Q: One helix of the target carries a glutamine that all three loops of the starting nanobody touch. What are these proteins?

A: The target is a UPF0236 family transposase-like protein from Ligilactobacillus salitolerans, possibly just one domain of it. Every structure and outcome here comes from computation, not from an assay.

Q: The target sequence is: MNNIVAELVKILKSESSLLKKGQQINAFFVSLARQAISLALTQLDDELAQEKSQNQIHQKKQRTILTAFGEISYVRRYYRT

The starting nanobody, numbered sequentially along its chain, is: QVQLQESGGGLVQAGDSLRLSCTTSGSTSGIVLMGWFRQAPGEEREFGASIMRVAPPKYADSVKGRFTISRDNAKNTVYLQMNSLKAEDTAVYYCAASLAYPGREPELYNYWGQGTQVTVSS

In silico complex, binder last:
């Protein structure tokens, strides 16, 4: 969280045009949102797994979903009975 | 569509330091996690360290306190600073990247480098 302003300052200090700086700032926030949502979905799957028996057989696999921020990939468990 | 290139491996003495580099290129916008694995002869790939923006870096217990993972976004480069090297650290070191947060499971990483050899003589 504290790195957000520092990253914006780096972009604003760059030798890029003002238009490119705006595009870079937009890309930064889109990337940050995708990363945070991916981790949150992975952590949600971990929390849900704690509600299941440790004896349930599972495999972790990568899943991709399409969101307003673009494609987001996360890791989830798939269970067998 | 993503290329990873390791560099910085070599032959060193026990107690020495090395810094490995991993440069990314290609369609990197989906990468959310970078990591280092290692593989000694006859063994499976072992998690070393990972770095991500939205949480602290993670380390295997065997390297905590000796290895530091870091990132230079301007250079698209991730580093592994390896201090106090031991003979047991001898391995091929692989850079890896993921579109998600795979933890320590190598089969869940999406992209791999070719590996760089680190040999620690006693």
């Amino acid at each position: 969280m504290n790195n957000i302003v520092a990253e914006l300052v780096k972009i604003l200090k760059s030798e890029s045009s003002l238009l490119k700086k705006g595009q870079q700032i937009n890309a930064f926030f889109v990337s940050l949102a995708r990363q945070a949502i991916s981790l949150a979905l992975t952590q949600l799957d971990d929390e849900l797994a704690q509600e299941k028996s440790q004896n349930q057989i599972h495999q972790k696999k990568q899943r991709t979903i399409l969101t307003a921020f673009g494609e987001i990939s996360y890791v989830r468990r798939y269970y067998r009975t | 569509q993503v290329q990873l290139q390791e560099s910085g491996g070599g032959l060193v003495q026990a107690g020495d330091s090395l810094r490995l580099s991993c440069t990314t290129s290609g369609s990197t916008s989906g990468i959310v996690l970078m990591g280092w694995f290692r593989q000694a002869p006859g063994e499976e790939r072992e998690f070393g360290a990972s770095i991500m923006r939205v949480a602290p870096p993670k380390y295997a217990d065997s390297v905590k306190g000796r290895f530091t993972i870091s990132r230079d976004n301007a250079k698209n480069t991730v580093y592994l600073q390896m201090n106090s090297l031991k003979a047991e650290d001898t391995a091929v070191y692989y850079c890896a990247a993921s579109l998600a947060y795979p933890g320590r499971e190598p089969e869940l990483y999406n992209y791999w480098g070719q590996g760089t050899q680190v040999t620690v003589s006693s």

Where is that glutamine?

A: It is the target's Gln35. Each trial is compared with the parent sequence, the best design so far.

Q: Which direction does predicted binding move with G30S and L108V?

A: Sharply downward. In CDR3, Leu108 rests against the target's Lys60, while Gly30 in CDR1 grazes its Arg34. The shorter valine may lose that reach, but the variant has no reliable pose to show it.

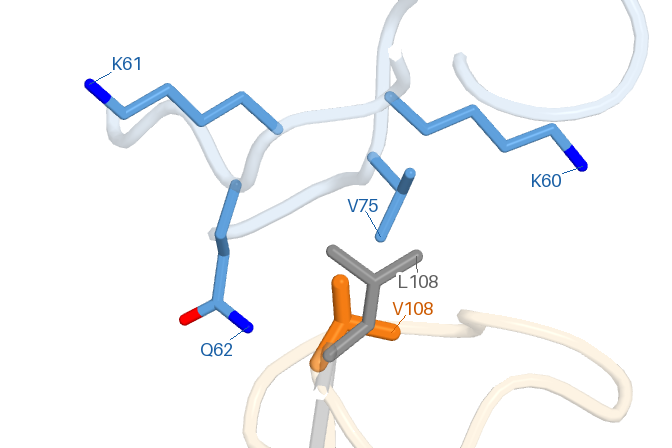
L108V beside the target's Lys60 and Gln62, with the old side chain gray, the new one orange and target residues blue. The close-ups each come from a single predicted structure, whose polar contacts are dashed; some don't hold up in repeat predictions, and the text doesn't count them.

Q: Should R53Y with A55F, in CDR2, bind less or more avidly than the parent sequence?

A: Less avidly, as predicted. Arg53 lies against the target's Phe28, Leu32 and Gln35, and Ala55 skims its Leu39. Two rings may crowd this helix, though the placement is too uncertain to tell.

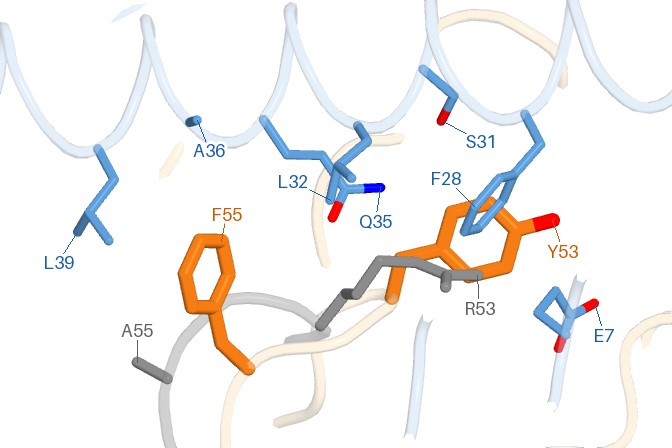
R53Y and A55F near the target's Phe28, Leu32, Gln35 and Leu39.

Q: Are S29G and G30K expected to enhance or reduce affinity?

A: To enhance it, and both enter the parent sequence. Position 29 still only brushes the target's Arg34, but Lys30 forms a salt bridge with its Glu71. That charge pairing is the likeliest explanation.

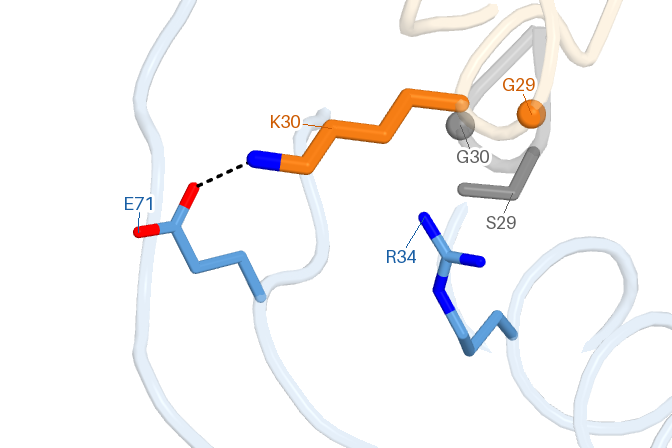
G30K and S29G with the target's Arg34 and Glu71.

Q: Give a verdict on M52Y with A100W: tighter, looser or the same?

A: Much looser in the model, so neither stays. Met52 hardly reaches the target's Leu39, whereas Ala100 nestles against its Gln62, Ser73 and Tyr74. Tryptophan may not fit there, but no dependable pose emerges.

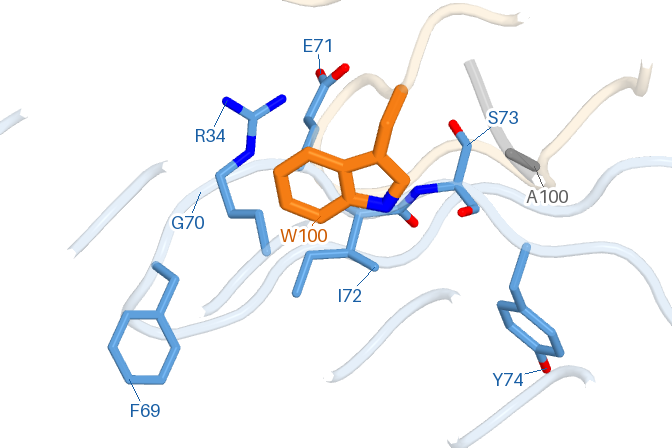
A100W, laid onto the earlier design's pose, near the target's Ser73 and Tyr74.

Q: Do Y101R and L108D enhance predicted binding?

A: No, they greatly reduce it, leaving the pose unresolved. Tyr101 normally leans on the target's Leu39 and Leu108 on its Lys60. Charged replacements probably suit these packing roles poorly.

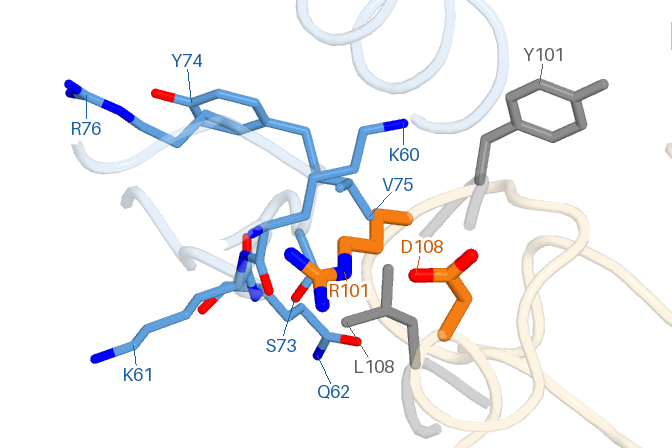
Y101R and L108D, laid onto the earlier design's pose, with the target's Lys60, Gln62 and Tyr74.

Q: Which way does computed binding go with G29T and K30R?

A: Downward. Thr29 makes only glancing contact. Arg30 keeps the bridge to the target's Glu71 and adds a hydrogen bond to its Ser73, but the binder's Glu105 loses its bridge to the target's Lys60. Local gains may carry costs elsewhere.

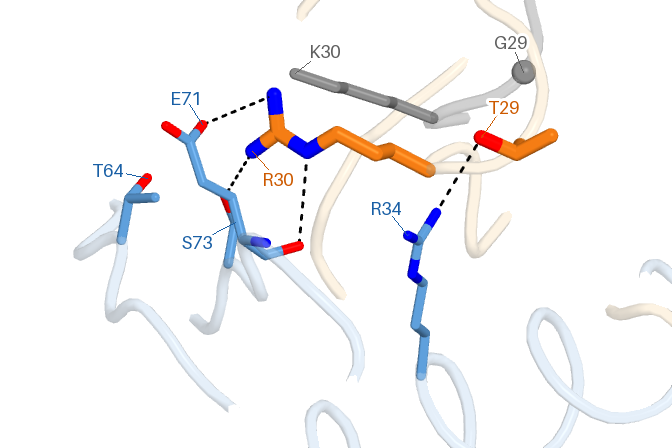
K30R and G29T with the target's Arg34, Glu71 and Ser73.

Q: Would K30S with E105D bind less or more avidly?

A: Far less avidly, by prediction, and without a trustworthy pose. Serine cannot form Lys30's salt bridge to the target's Glu71, and the shorter aspartate may miss its Lys60. Both bridges could be lost together.

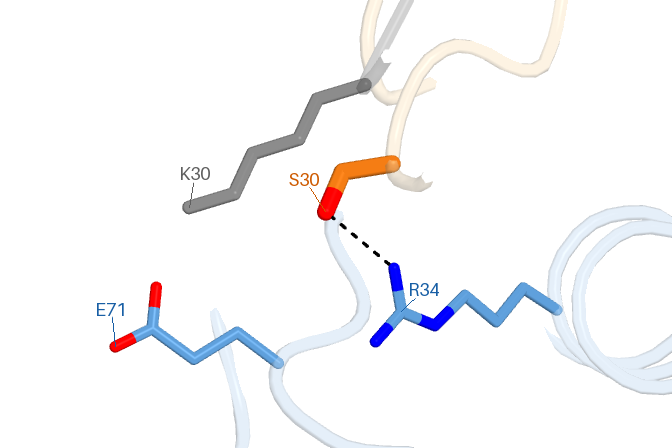
K30S near the target's Arg34 and Glu71.

Q: Is M52Y with R53L expected to raise or lower affinity?

A: To lower it. Tyr52 merely grazes the target's Gln35. Leu53 retains packing with its Leu32 and Gln35, and the binder gains backbone hydrogen bonds at positions 29 and 53. These contacts do not explain the decline.

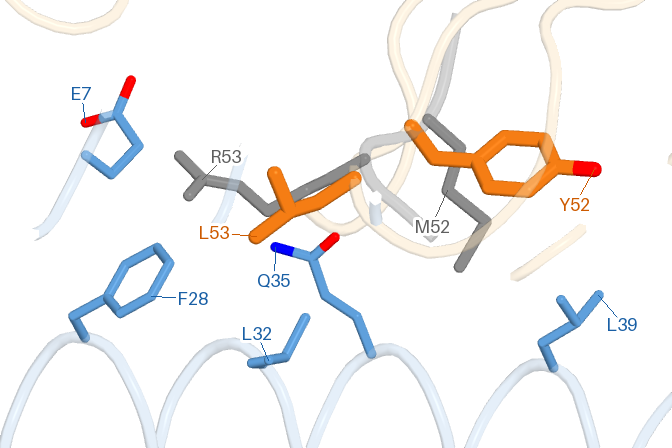
R53L and M52Y near the target's Leu32, Gln35 and Leu39.

Q: What is the verdict on Y101L with E105V?

A: Much looser, the prediction says, with no settled pose. Leucine lacks the broad ring that Tyr101 lays on the target's Leu39, and valine cannot pair with its Lys60 as Glu105 does. Either could matter.

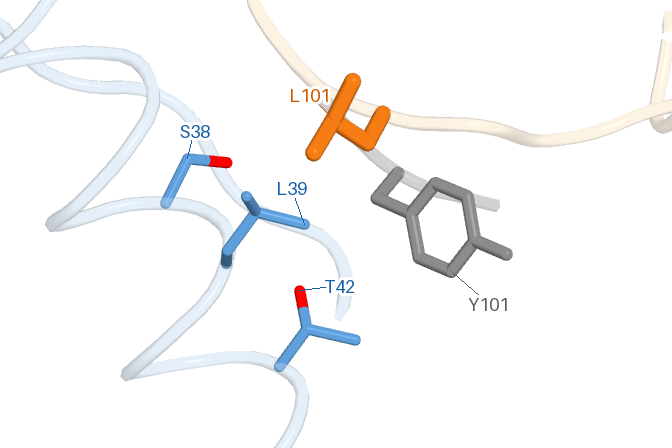
Y101L beside the target's Ser38, Leu39 and Thr42.

Q: Do G103R and E105D, in CDR3, enhance modelled binding?

A: Yes, and both join the parent sequence. Gly103 has no lasting contact, but Arg103 forms a salt bridge with the target's Asp46 and a hydrogen bond with its Gln43. CDR1 also gains packing. These gains apparently outweigh Asp105 losing the target's Lys60 and Val54 losing its Leu39.

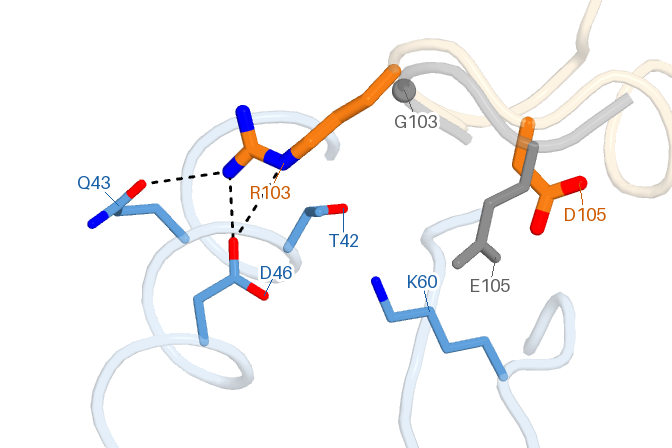
G103R and E105D with the target's Gln43, Asp46 and Lys60.

Q: Where do G29R and L99T take predicted binding?

A: Steeply downward. Gly29 only skims the target's Arg34, and Leu99 its Ser38, Gln62 and Ser73. An arginine might repel Arg34, or Leu99 might support CDR3's shape, but there is no credible pose to check.

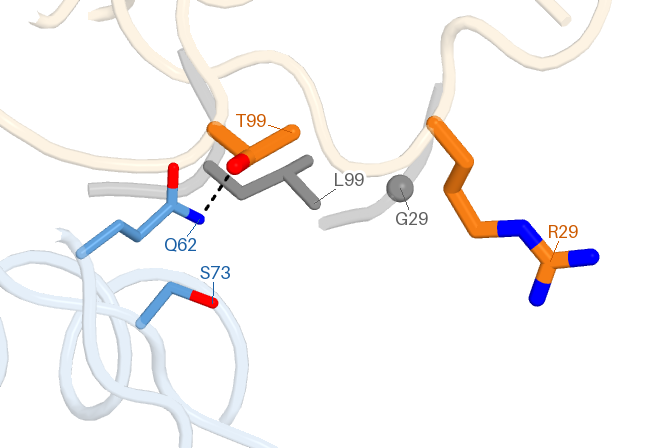
L99T and G29R, with the target's Gln62 and Ser73.

Q: Does V32Q with A100V bind less or more avidly in the model?

A: Far less avidly, and its position is uncertain. The binder's Val32 fits against the target's Arg34, Gln35 and Ser38, while Ala100 sits against the strands. Both replacements are larger, suggesting limited room at one site or both.

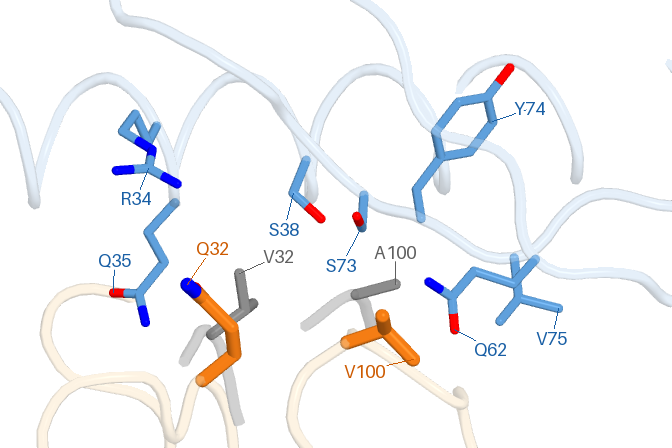
A100V and V32Q near the target's Gln35, Ser38, Ser73 and Tyr74.

Q: Are G29S and V32L expected to be enhancing or reducing?

A: Reducing. Ser29 still just brushes the target's Arg34. The binder's new Leu32 keeps Gln35 but loses Arg34 and Ser38, and Arg103 loses the target's Gln43. Despite new hydrogen bonds to the target's Gln62, the longer side chain seems to fit less well.

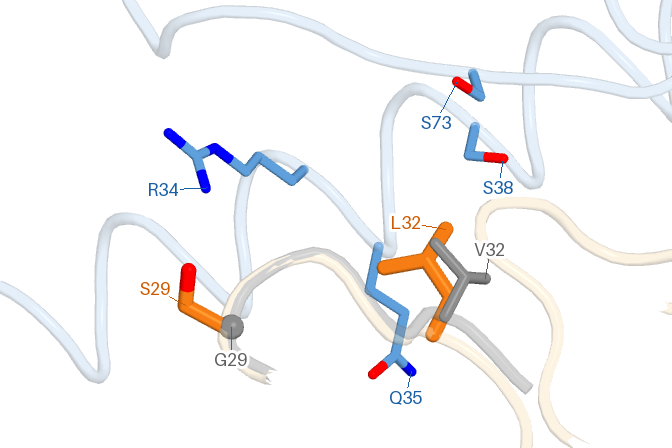
V32L and G29S with the target's Arg34, Gln35 and Ser38.

Q: Is K30S with R53L tighter, looser or the same?

A: Looser, as modelled. Ser30 gives up the bridge to the target's Glu71 and the packing on its Arg34. Leu53 stays beside Gln35 but loses Phe28. The binder's Arg103 also approaches the target's Lys60, a like charge that may add a penalty.

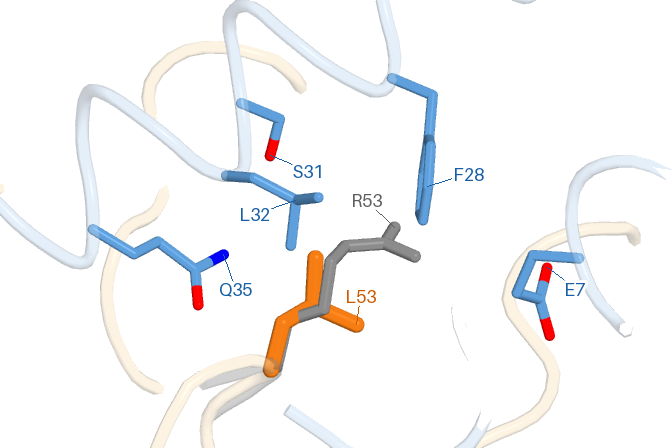
R53L near the target's Phe28, Leu32 and Gln35.

Q: Do R53D and R103K enhance predicted binding?

A: Yes, and the parent sequence takes both. Asp53 loses the target's Phe28 but adds packing and a hydrogen bond with its Gln35, whose amide suits a carboxylate partner. Lys103 keeps the bridge to Asp46 while losing Gln43, and the binder's Leu108 gains a backbone hydrogen bond to the target's Gln62. Neither substitution can be credited alone.

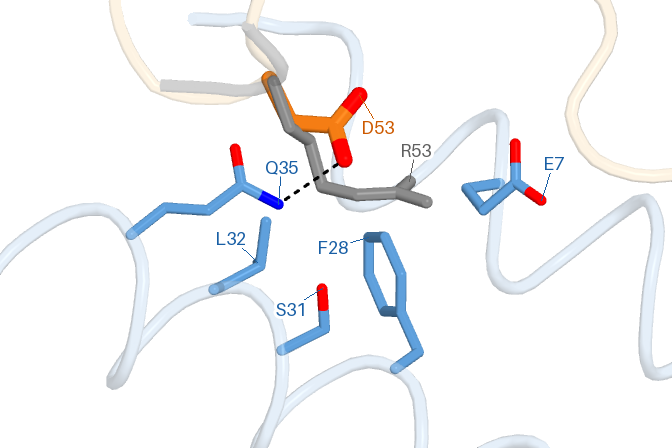
R53D near the target's Leu32 and Gln35.

Q: Which direction does computed binding move with A100N and N110L?

A: Downward. Asn100 stays against the target's strands and hydrogen-bonds to its Gln62, but Leu110 cannot keep Asn110's bond to that residue. Leu108's backbone bond and Lys30's salt bridge also disappear, probably outweighing the gain.

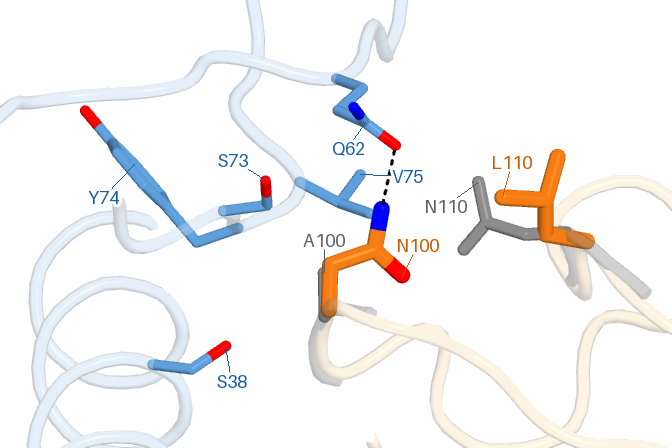
A100N and N110L with the target's Gln62, Ser73, Tyr74 and Val75.

Q: Would K30W with V54N bind less or more avidly?

A: Far less avidly, the model suggests, offering no firm pose. Tryptophan lacks Lys30's charge for the target's Glu71. Asparagine puts a polar group where Val54 meets the target's Leu32, Gln35 and Ala36, a largely nonpolar patch. Both are plausible costs.

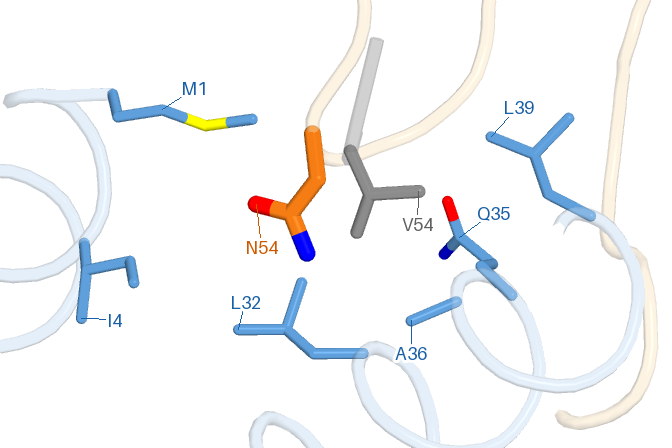
V54N, laid onto the earlier design's pose, near the target's Leu32, Gln35 and Ala36.

Q: Are V32T and Y101D expected to enhance or reduce affinity?

A: To reduce it greatly. Thr32 keeps only the target's Gln35, which the binder's Met52 no longer packs against. Asp101 still touches the target's Leu39, but a carboxylate is probably a poor substitute for a ring against that hydrocarbon.

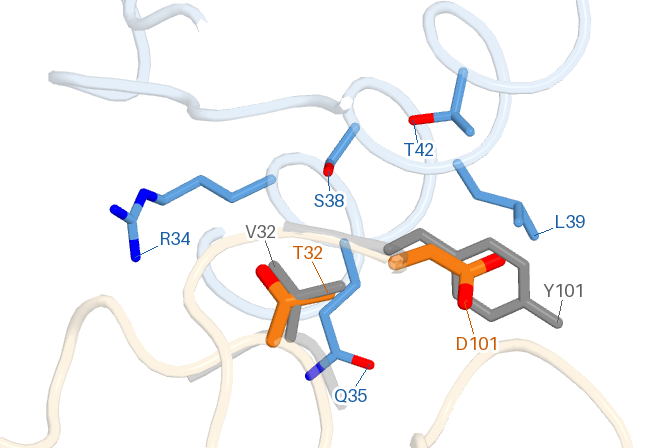
Y101D and V32T with the target's Gln35, Ser38 and Leu39.

Q: Which design is best overall?

A: The one carrying S29G, G30K, R53D, G103K and E105D. It is predicted to bind far better than the start, with a confidently modelled interface.

Its sequence is: QVQLQESGGGLVQAGDSLRLSCTTSGSTGKIVLMGWFRQAPGEEREFGASIMDVAPPKYADSVKGRFTISRDNAKNTVYLQMNSLKAEDTAVYYCAASLAYPKRDPELYNYWGQGTQVTVSS

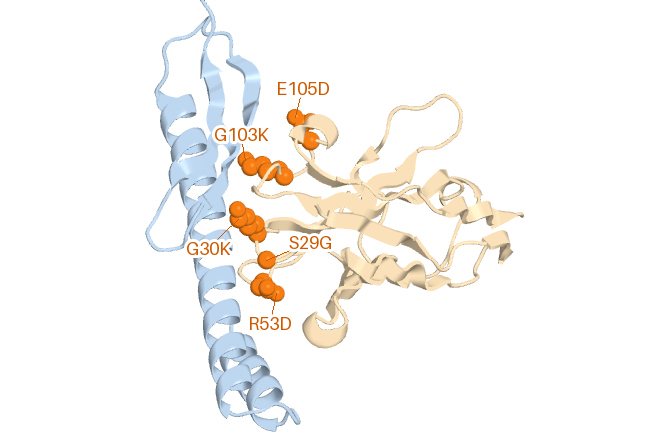
The final complex, with the target pale blue, the binder pale orange and side chains that differ from the start as orange spheres.

Q: What does this target want from a binder?

A: The predictions favor close packing around the target's Gln35, supplied by the binder's Val32, Met52 and Val54, with Asp53 adding hydrogen bonds. They favor lysines at binder positions 30 and 103, facing the target's Glu71 and Asp46, and an aromatic Tyr101 against its Leu39. Along the strands, they favor a small Ala100, a nonpolar Leu108 against the target's Lys60 and Val75, and hydrogen bonds from Ser98, Asn110 and the Leu108 backbone to its Gln62. Flexible Gly29 offers its backbone to the target's Arg34.

Because every trial pairs two substitutions, these individual preferences remain inferences. The predictions argue against enlarging binder positions 32 or 100, putting polar or charged groups in place of Val32, Val54 or Leu108, removing the ring at 101, or surrendering the positive charge at 30.